# Mutating a nanobody against an acetyltransferase

A tryptophan on a loop of the target, an acetyltransferase, stood out at this binding site, with nanobody side chains gathered around its ring. All structures and binding changes described here were computed by a model, and none was measured.

Target sequence: MKVYNVHHALYVGALRQARRQSELVAGATSKPEEMPRSHKYYVTDDFQSGFGVALDGTLVGLFSLVKGRGEDLVWDAVLHYGATKLDCFDGFLPEYYKRFGFVETERVPNWTEGEPDVVFMSL

Starting nanobody: EVQLVESGGGLVQPGRSLTLSCAASGFTLSGRTSGWYRQAPGKQRELVAAIKGGKTNYADSVKGRFTISRDNAKNSIYLQMNSLRPEDTALYYCAAQKGETAGRYWGQGTQVTVSS

The predicted pose of the binder on its target:
């Protein structure tokens, strides 16, 4: 699996299509129109997976319509494209991200009662 | 350029009131969850109040004393803090839903000090 640095518009198009096809992707990602032009964006050649990296190294906009790609996408982001930090909801994900060297740096309560804490992680 | 800019912090006496303001630029608050967190020295950042649409949520420690509100025309949220106590002393952060997984936009914070 290989990702390509793409123009903002191509990433946004791929994200929009993925959000239409998957409620999970739609619930886990920003609206395409909110994705900043200042980030660098990466998409697989089949346009079914992608992510962005903010100027400060925050991994953003990670999505995949293909099962099993997530680990490879995170490794690419970390090893080749400058991802150094992220945030996620508590649950499965903080343990998942530890496999890539991320450690928890802060946690804040969710503003919605009964929902998981927000966990900040960095390399 | 996305920003949240807090204002209205300061030094106040116990029992007095203070209003914090947070103006958003580069994005629209309407339709998002937004709110206030605070952090006292040596403590974890804690939720103070949040608002989405007409629904509000408050930390137990501030219920009945603090009120969050949103003005969509000014793209701003506010925190009215009444009956302030020394325990309310903290750096107060404005936050707004970014829409990614757990992502937040954060302000730089405004200091509130309640001196006995």
């Amino acid at each position: 699996m290989k990702v390509y640095n793409v123009h903002h518009a191509l990433y946004v198009g791929a994200l929009r299509q993925a959000r239409r096809q998957s409620e999970l992707v739609a619930g886990a990602t920003s609206k395409p129109e909110e994705m900043p032009r200042s980030h660098k964006y990466y998409v697989t050649d089949d346009f079914q997976s992608g992510f962005g990296v903010a100027l400060d190294g925050t991994l953003v906009g990670l999505f995949s319509l293909v099962k099993g790609r997530g680990e490879d996408l995170v490794w690419d982001a970390v090893l080749h494209y400058g991802a150094t930090k992220l945030d996620c909801f508590d649950g499965f994900l903080p343990e998942y991200y530890k496999r890539f060297g991320f450690v928890e740096t802060e946690r804040v309560p969710n503003w919605t009662e009964g929902e998981p804490d927000v966990v900040f992680m960095s390399l | 350029e996305v920003q949240l800019v807090e204002s209205g912090g300061g030094l106040v006496q116990p029992g007095r009131s203070l209003t914090l303001s947070c103006a958003a630029s580069g994005f629209t608050l309407s339709g998002r969850t937004s709110g206030w967190y605070r952090q006292a020295p040596g403590k974890q950042r804690e939720l103070v109040a949040a608002i989405k649409g007409g629904k509000t949520n408050y930390a137990d420690s501030v219920k009945g004393r603090f009120t969050i509100s949103r003005d969509n025309a000014k793209n701003s949220i506010y925190l009215q803090m009444n009956s302030l106590r020394p325990e309310d002393t903290a750096l107060y952060y404005c936050a707004a839903q970014k829409g990614e997984t757990a992502g937040r936009y954060w302000g730089q914070g405004t200091q509130v000090t309640v001196s006995s």

Numbering is sequential along each chain, not an antibody scheme. Residues are the binder's unless marked as the target's.

At the start, target Trp111 touched the framework and all three CDRs, the binder's variable loops. CDR3 also reached the target strand from Asp87 to Phe89. Each variant was made from, and compared with, the best design so far, called the parent.

## Q97W

This mutation put tryptophan in place of CDR3's Gln97, which rested against target Trp111. The takeaway for Q97W was that predicted binding deteriorated.

The model could not place the variant reliably, leaving no contacts to interpret. A second bulky ring may have been hard to fit beside target Trp111. Gln97 stayed.

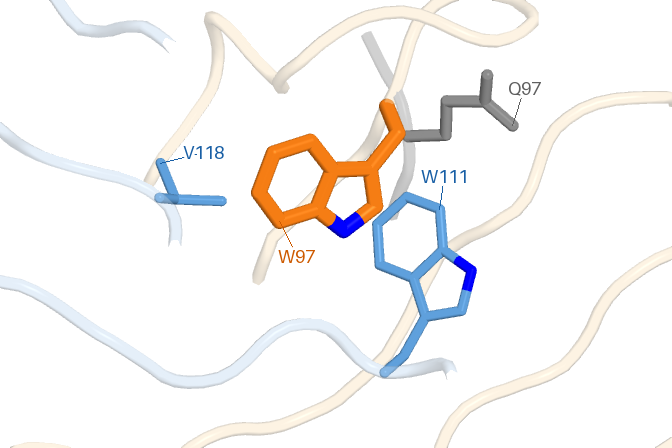
Q97W with target Trp111 and Val118, showing the old side chain in gray, the new one in orange and target residues in blue. Throughout, dashed lines are the polar contacts of just the one model drawn; the discussion ignores those that don't recur across predictions.

## S34T, Q97K, T101S and A102P

In the parent, CDR1's Ser34 grazed target Trp111 and Gln97 lay against it. Further along CDR3, Thr101 touched target Ala28, and Ala102 met target Cys88, Phe89 and Val118. As far as predicted binding went, the combination was highly beneficial, and it became the parent.

Thr34 and Lys97 kept the old contacts, while Ser101 hydrogen-bonded to target Asp87 and Pro102 added packing against it. The binder shifted, bringing Gly99 to target Ser30 and Glu100 to target Met35 and Pro36, but losing Arg32's salt bridge to target Glu34. Proline may have stiffened the loop in a useful shape, though this variant alone could not assign credit.

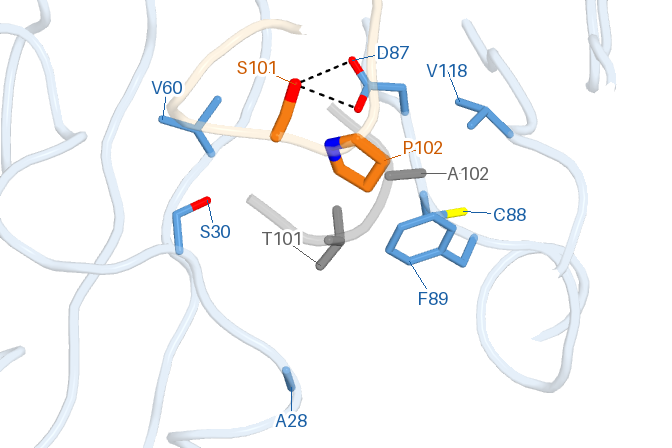
A102P and T101S with target Ala28, Asp87, Cys88, Phe89 and Val118.

## G35Y

Gly35 in CDR1, which only brushed target Trp111, became tyrosine. Modelled against the target, the variant showed a large loss in affinity and was dropped.

No dependable complex emerged. Glycine has no side chain, so its position may have lacked room for a ring.

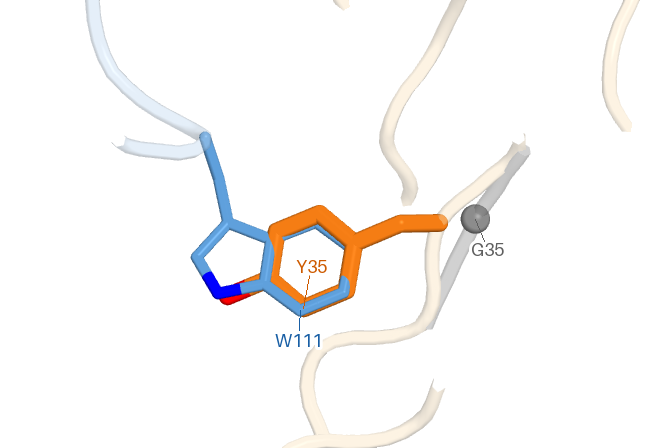
G35Y laid onto the parent's pose, with target Trp111.

## S101T

Ser101, hydrogen-bonded to target Asp87, was returned to threonine. Carrying S101T, the binder was predicted to bind much like the parent, which was retained.

Threonine kept the bond and added packing against target Val60 and Asp87, while Tyr37 regained packing against target Pro109. The shared hydroxyl probably mattered more than the extra methyl group.

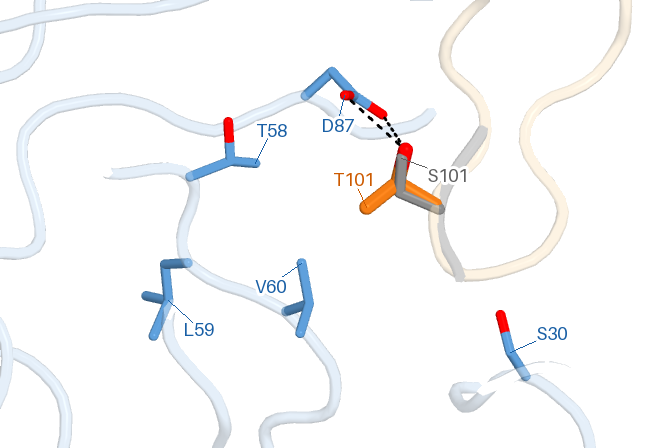
S101T with target Val60 and Asp87.

## P102A

Alanine replaced Pro102, which nestled against target Asp87, Cys88, Phe89 and Val118. Given P102A, the binder was expected to bind far worse, so proline stayed.

The variant's placement was uncertain. Proline's ring both restricts the backbone and supplies nonpolar surface, and losing either could explain the result.

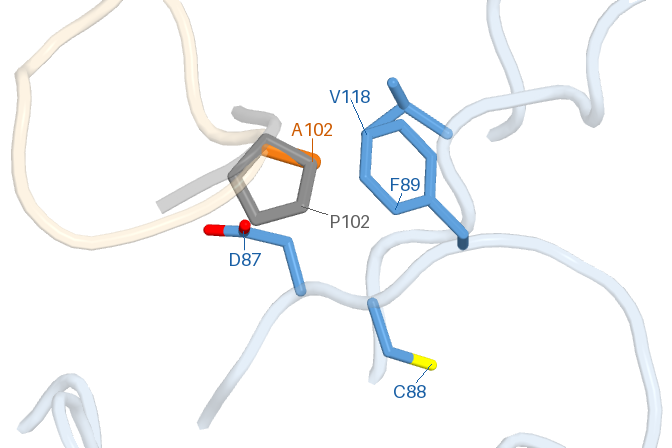
P102A with target Asp87, Cys88, Phe89 and Val118.

## E100D

CDR3's Glu100 was shortened to aspartate. It had hydrogen-bonded to target His39 and, through its backbone, to target Ser30, while lying against target Met35, Pro36, His39 and Val60. The computed effect on binding was favorable, and this variant became the parent.

Asp100 kept both bonds but gave up packing against target His39 and Val60. In the framework, Tyr37 and Gln44 gained packing against target Pro109 and Arg107, respectively. The shorter acid may have let the binder settle better as a whole.

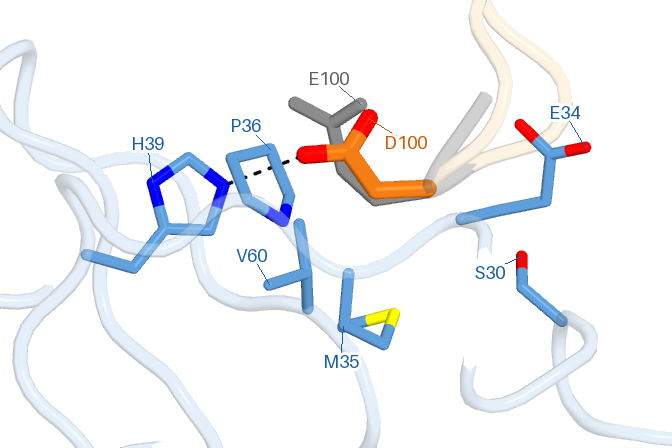
E100D with target Ser30, Met35, Pro36, His39 and Val60.

## P102A alongside Asp100

Pro102, still against target Asp87, Cys88, Phe89 and Val118, was changed to alanine in the new parent. The takeaway was that predicted binding deteriorated sharply, and the parent stood.

Ala102 reached only target Cys88 and Phe89. Lys97, Gly99 and Asp100 also lost contacts, suggesting that proline organized the surrounding loop.

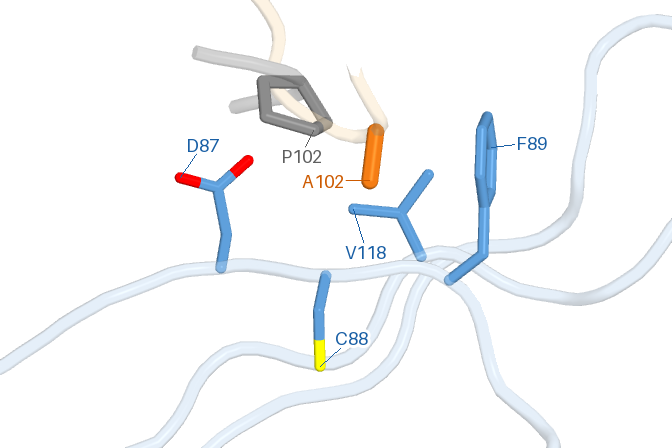
P102A with target Asp87, Cys88, Phe89 and Val118.

## T33P, T34S, G99L and D100E

CDR1's Thr33 leaned on target Trp111, which Thr34 grazed. Gly99 and Asp100 made backbone hydrogen bonds to target Ser30, and Asp100 also engaged target Met35, Pro36 and His39. For predicted binding, this set was neutral, and it was not adopted.

Those contacts survived, while Leu99 added target Glu34 and Glu100 added target Val60. Since glutamate alone had been less favorable than aspartate, the other mutations may have compensated for it.

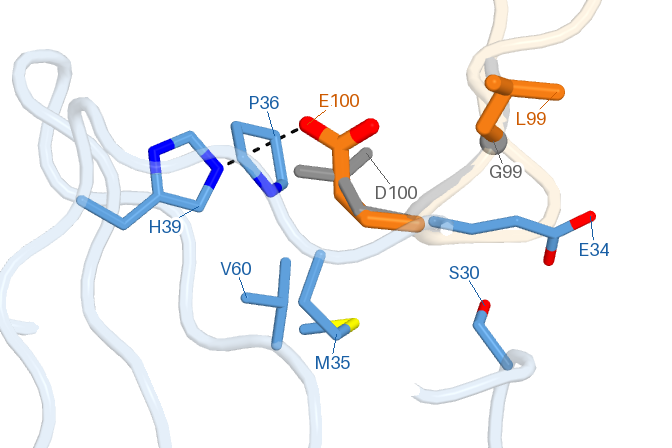
D100E and G99L with target Ser30, Glu34, His39 and Val60.

## L29F, G54E, K97E and G99L

Leu29 in CDR1 and Gly54 in CDR2 had no consistent target contact. Lys97 lay against target Trp111, and Gly99 bonded to target Ser30. Modelled against the target, the variant showed essentially no change in affinity, so the parent remained.

Phe29 and Glu54 found no lasting partners, and Leu99 kept the backbone bond while touching target Glu34. Glu97 still met target Trp111 despite the reversed charge, hinting that position 97 contributed mainly through its carbon chain.

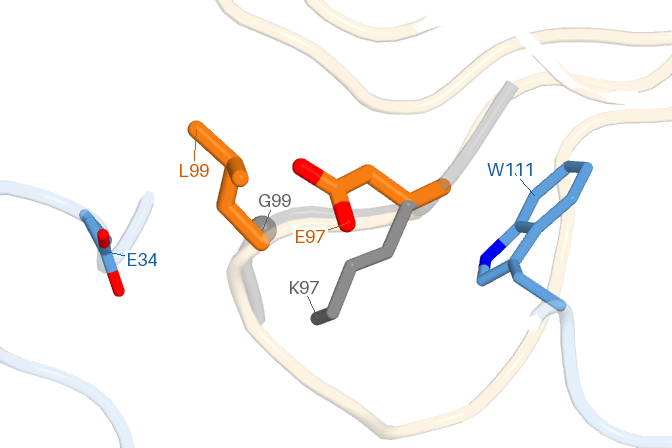
G99L and K97E with target Glu34 and Trp111.

## S101Y

Tyrosine replaced Ser101, a hydrogen-bond partner of target Asp87. Carrying S101Y, the binder was predicted to bind far worse than the parent, and serine was kept.

Tyr101 merely skimmed target Ser30 and Phe89, and neighboring Asp100 lost its hold on target Ser30, Met35 and Pro36. Tyrosine also has a hydroxyl, but its large ring probably misplaced that group and displaced the loop.

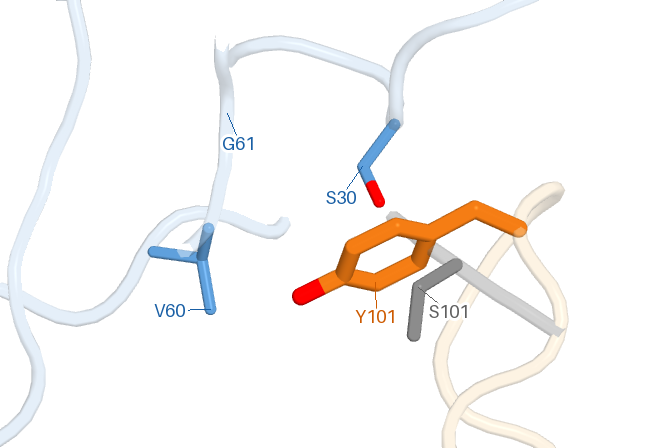
S101Y with target Ser30, Val60 and Gly61, the parent laid onto the new pose.

## R104G

CDR3's Arg104, which lay against target Trp111, became glycine. The computed effect on binding was strongly unfavorable, and the variant was set aside.

Gly104 made only glancing contact with target Phe120. Leu47 lost target Trp111 and Gln44 lost target Arg107, so the long arginine may have helped to seat the framework too.

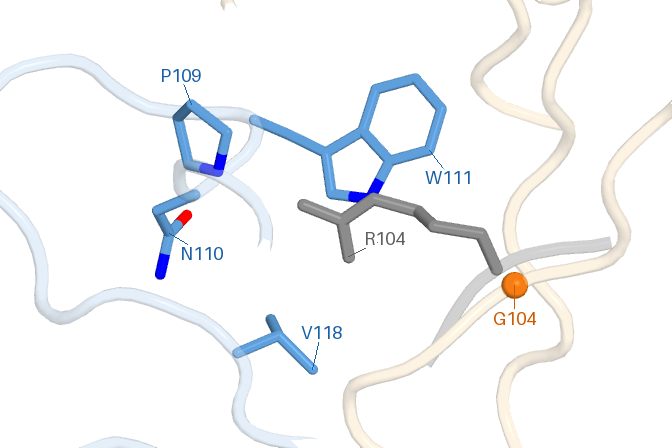
R104G with target Pro109, Asn110, Trp111 and Val118.

## K97E, D100E, S101T and P102A

These mutations spanned CDR3, where Lys97 touched target Trp111, Asp100 bonded to target Ser30 and His39, and Ser101 and Pro102 met target Asp87. Here the takeaway was a steep deterioration in predicted binding, leaving the parent in place.

The binder shifted. Glu97 stayed on target Trp111, but Thr101 now bonded to target Gly27 and Ala28, while Glu100 and Ala102 scarcely reached the target. Gly99 and Gly103 lost their backbone bonds. Removing proline was a plausible cause, given its effect alone.

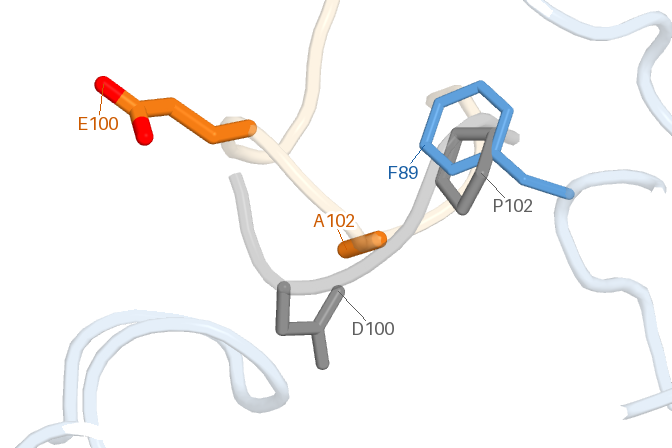
P102A and D100E with target Phe89, the parent laid onto the new pose.

## N57G, S101R, P102L and G103E

CDR2's Asn57 hydrogen-bonded to the backbone of target Trp111, while Ser101, Pro102 and Gly103 converged on target Asp87. As far as modelled binding went, replacing them was severely detrimental, and none of the mutations was kept.

Gly57 lost the bond, and Leu102 retained proline's partners. Arg101 formed a salt bridge with target Asp56, but Glu103 brought a like charge near that same acid. Framework contacts also rearranged. The new salt bridge apparently could not offset the combined disruption.

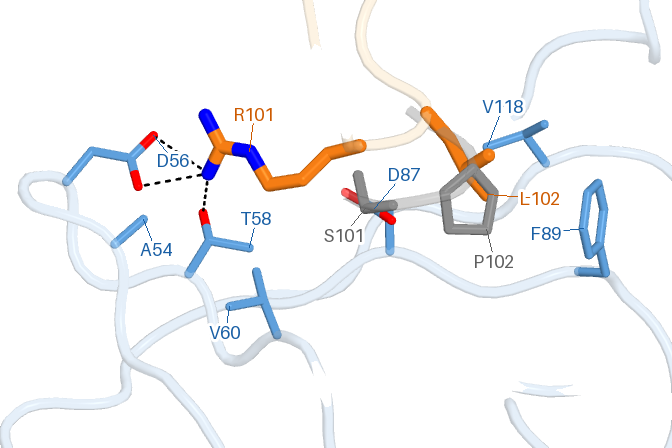
P102L and S101R with target Asp56, Thr58, Asp87 and Phe89.

## R104F

Phenylalanine replaced Arg104 beside target Trp111. The variant showed a large computed loss in affinity, so arginine stayed.

No reliable binding geometry was found. With glycine also disfavored, the position may need arginine's reach or its positive charge, which can attract an aromatic face.

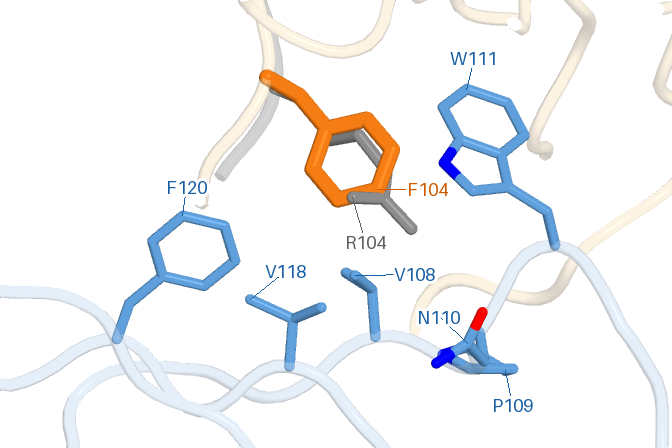
R104F laid onto the parent's pose, with target Trp111, Val118 and Phe120.

## T34S, G99F, D100E and P102L

In the parent, Thr34 brushed target Trp111, Gly99 and Asp100 bonded to target Ser30, and Pro102 sat on the patch around target Phe89. Carrying these mutations, the binder was predicted to bind far worse than the parent, which was retained.

Ser34 changed little, Phe99 added target Glu34, and Leu102 still covered the patch. However, Glu100 held only target Pro36, and framework Arg45 lost its salt bridge to target Glu106. Leucine may have supplied proline's surface without its rigidity, but it was never tested alone.

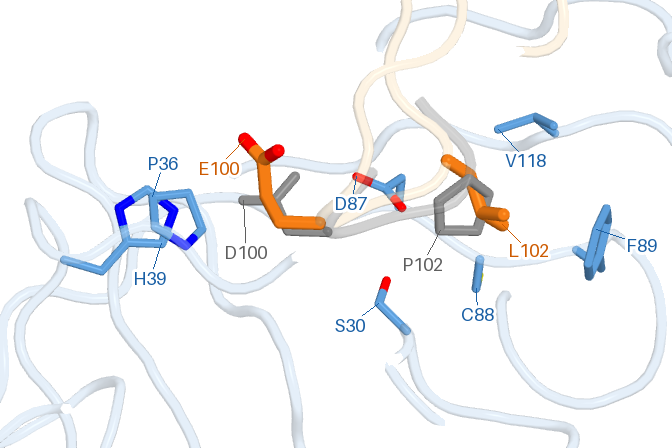
D100E and P102L with target Pro36, His39, Asp87 and Phe89.

## T34S, G99L, S101T and P102A

Thr34 lightly touched target Trp111, Gly99 and Ser101 bonded to target Ser30 and Asp87, respectively, and Pro102 covered the patch around target Phe89. Given these mutations, the binder was expected to bind much worse, and they were discarded.

Ser34 and Leu99 preserved the old contacts, but Thr101 lost the hydrogen bond. Ala102 bonded to target Asp87 through its backbone yet packed only against target Val118. The other mutations had all appeared in neutral variants, making P102A the likeliest cause.

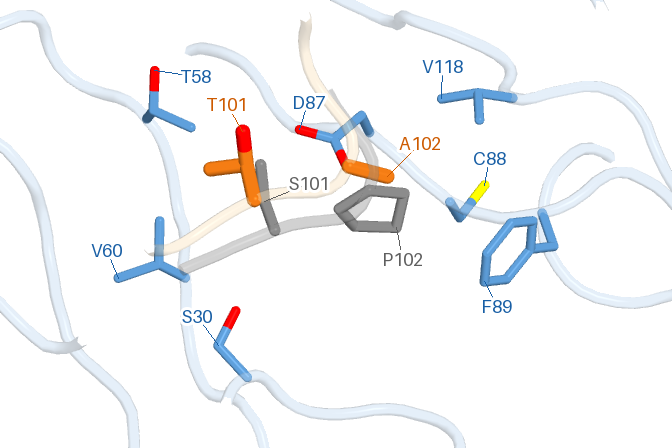
P102A and S101T with target Val60, Asp87, Phe89 and Val118.

## The best design and what the target favors

The best design carried S34T, Q97K, E100D, T101S and A102P, and was predicted to bind far better than the start.

Final sequence: EVQLVESGGGLVQPGRSLTLSCAASGFTLSGRTTGWYRQAPGKQRELVAAIKGGKTNYADSVKGRFTISRDNAKNSIYLQMNSLRPEDTALYYCAAKKGDSPGRYWGQGTQVTVSS

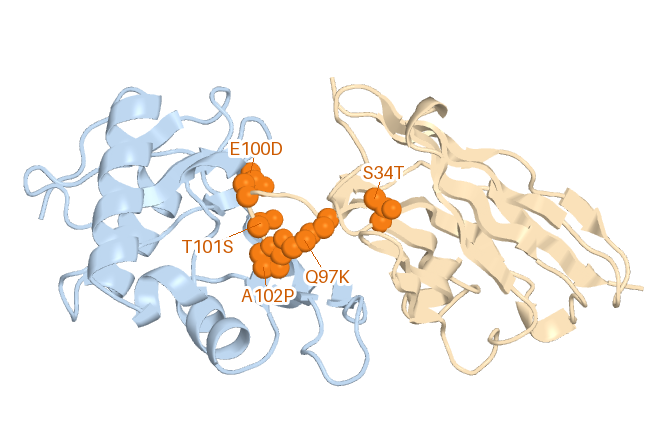
The final complex, with the target in pale blue, the binder in pale orange and side chains that differ from the start as orange spheres.

The predictions favored a binder that surrounded target Trp111, using Thr33, Tyr37, Leu47, Ala50, Ala95, Lys97 and Arg104, with Asn57 bonding to its backbone. Arginine was preferred at 104, whereas 97 seemed to accept a flexible chain of either charge. Framework Gln44, Arg45 and Trp106 held the target strand from Glu106 to Val108, though they were never mutated.

In CDR3, the predictions favored a short acid at 100 for target His39, a small hydroxyl side chain at 101 for target Asp87, and especially proline at 102. They disfavored large aromatic rings at 35, 97, 101 and 104, and every tested replacement of Pro102 or Arg104, even when new contacts appeared elsewhere.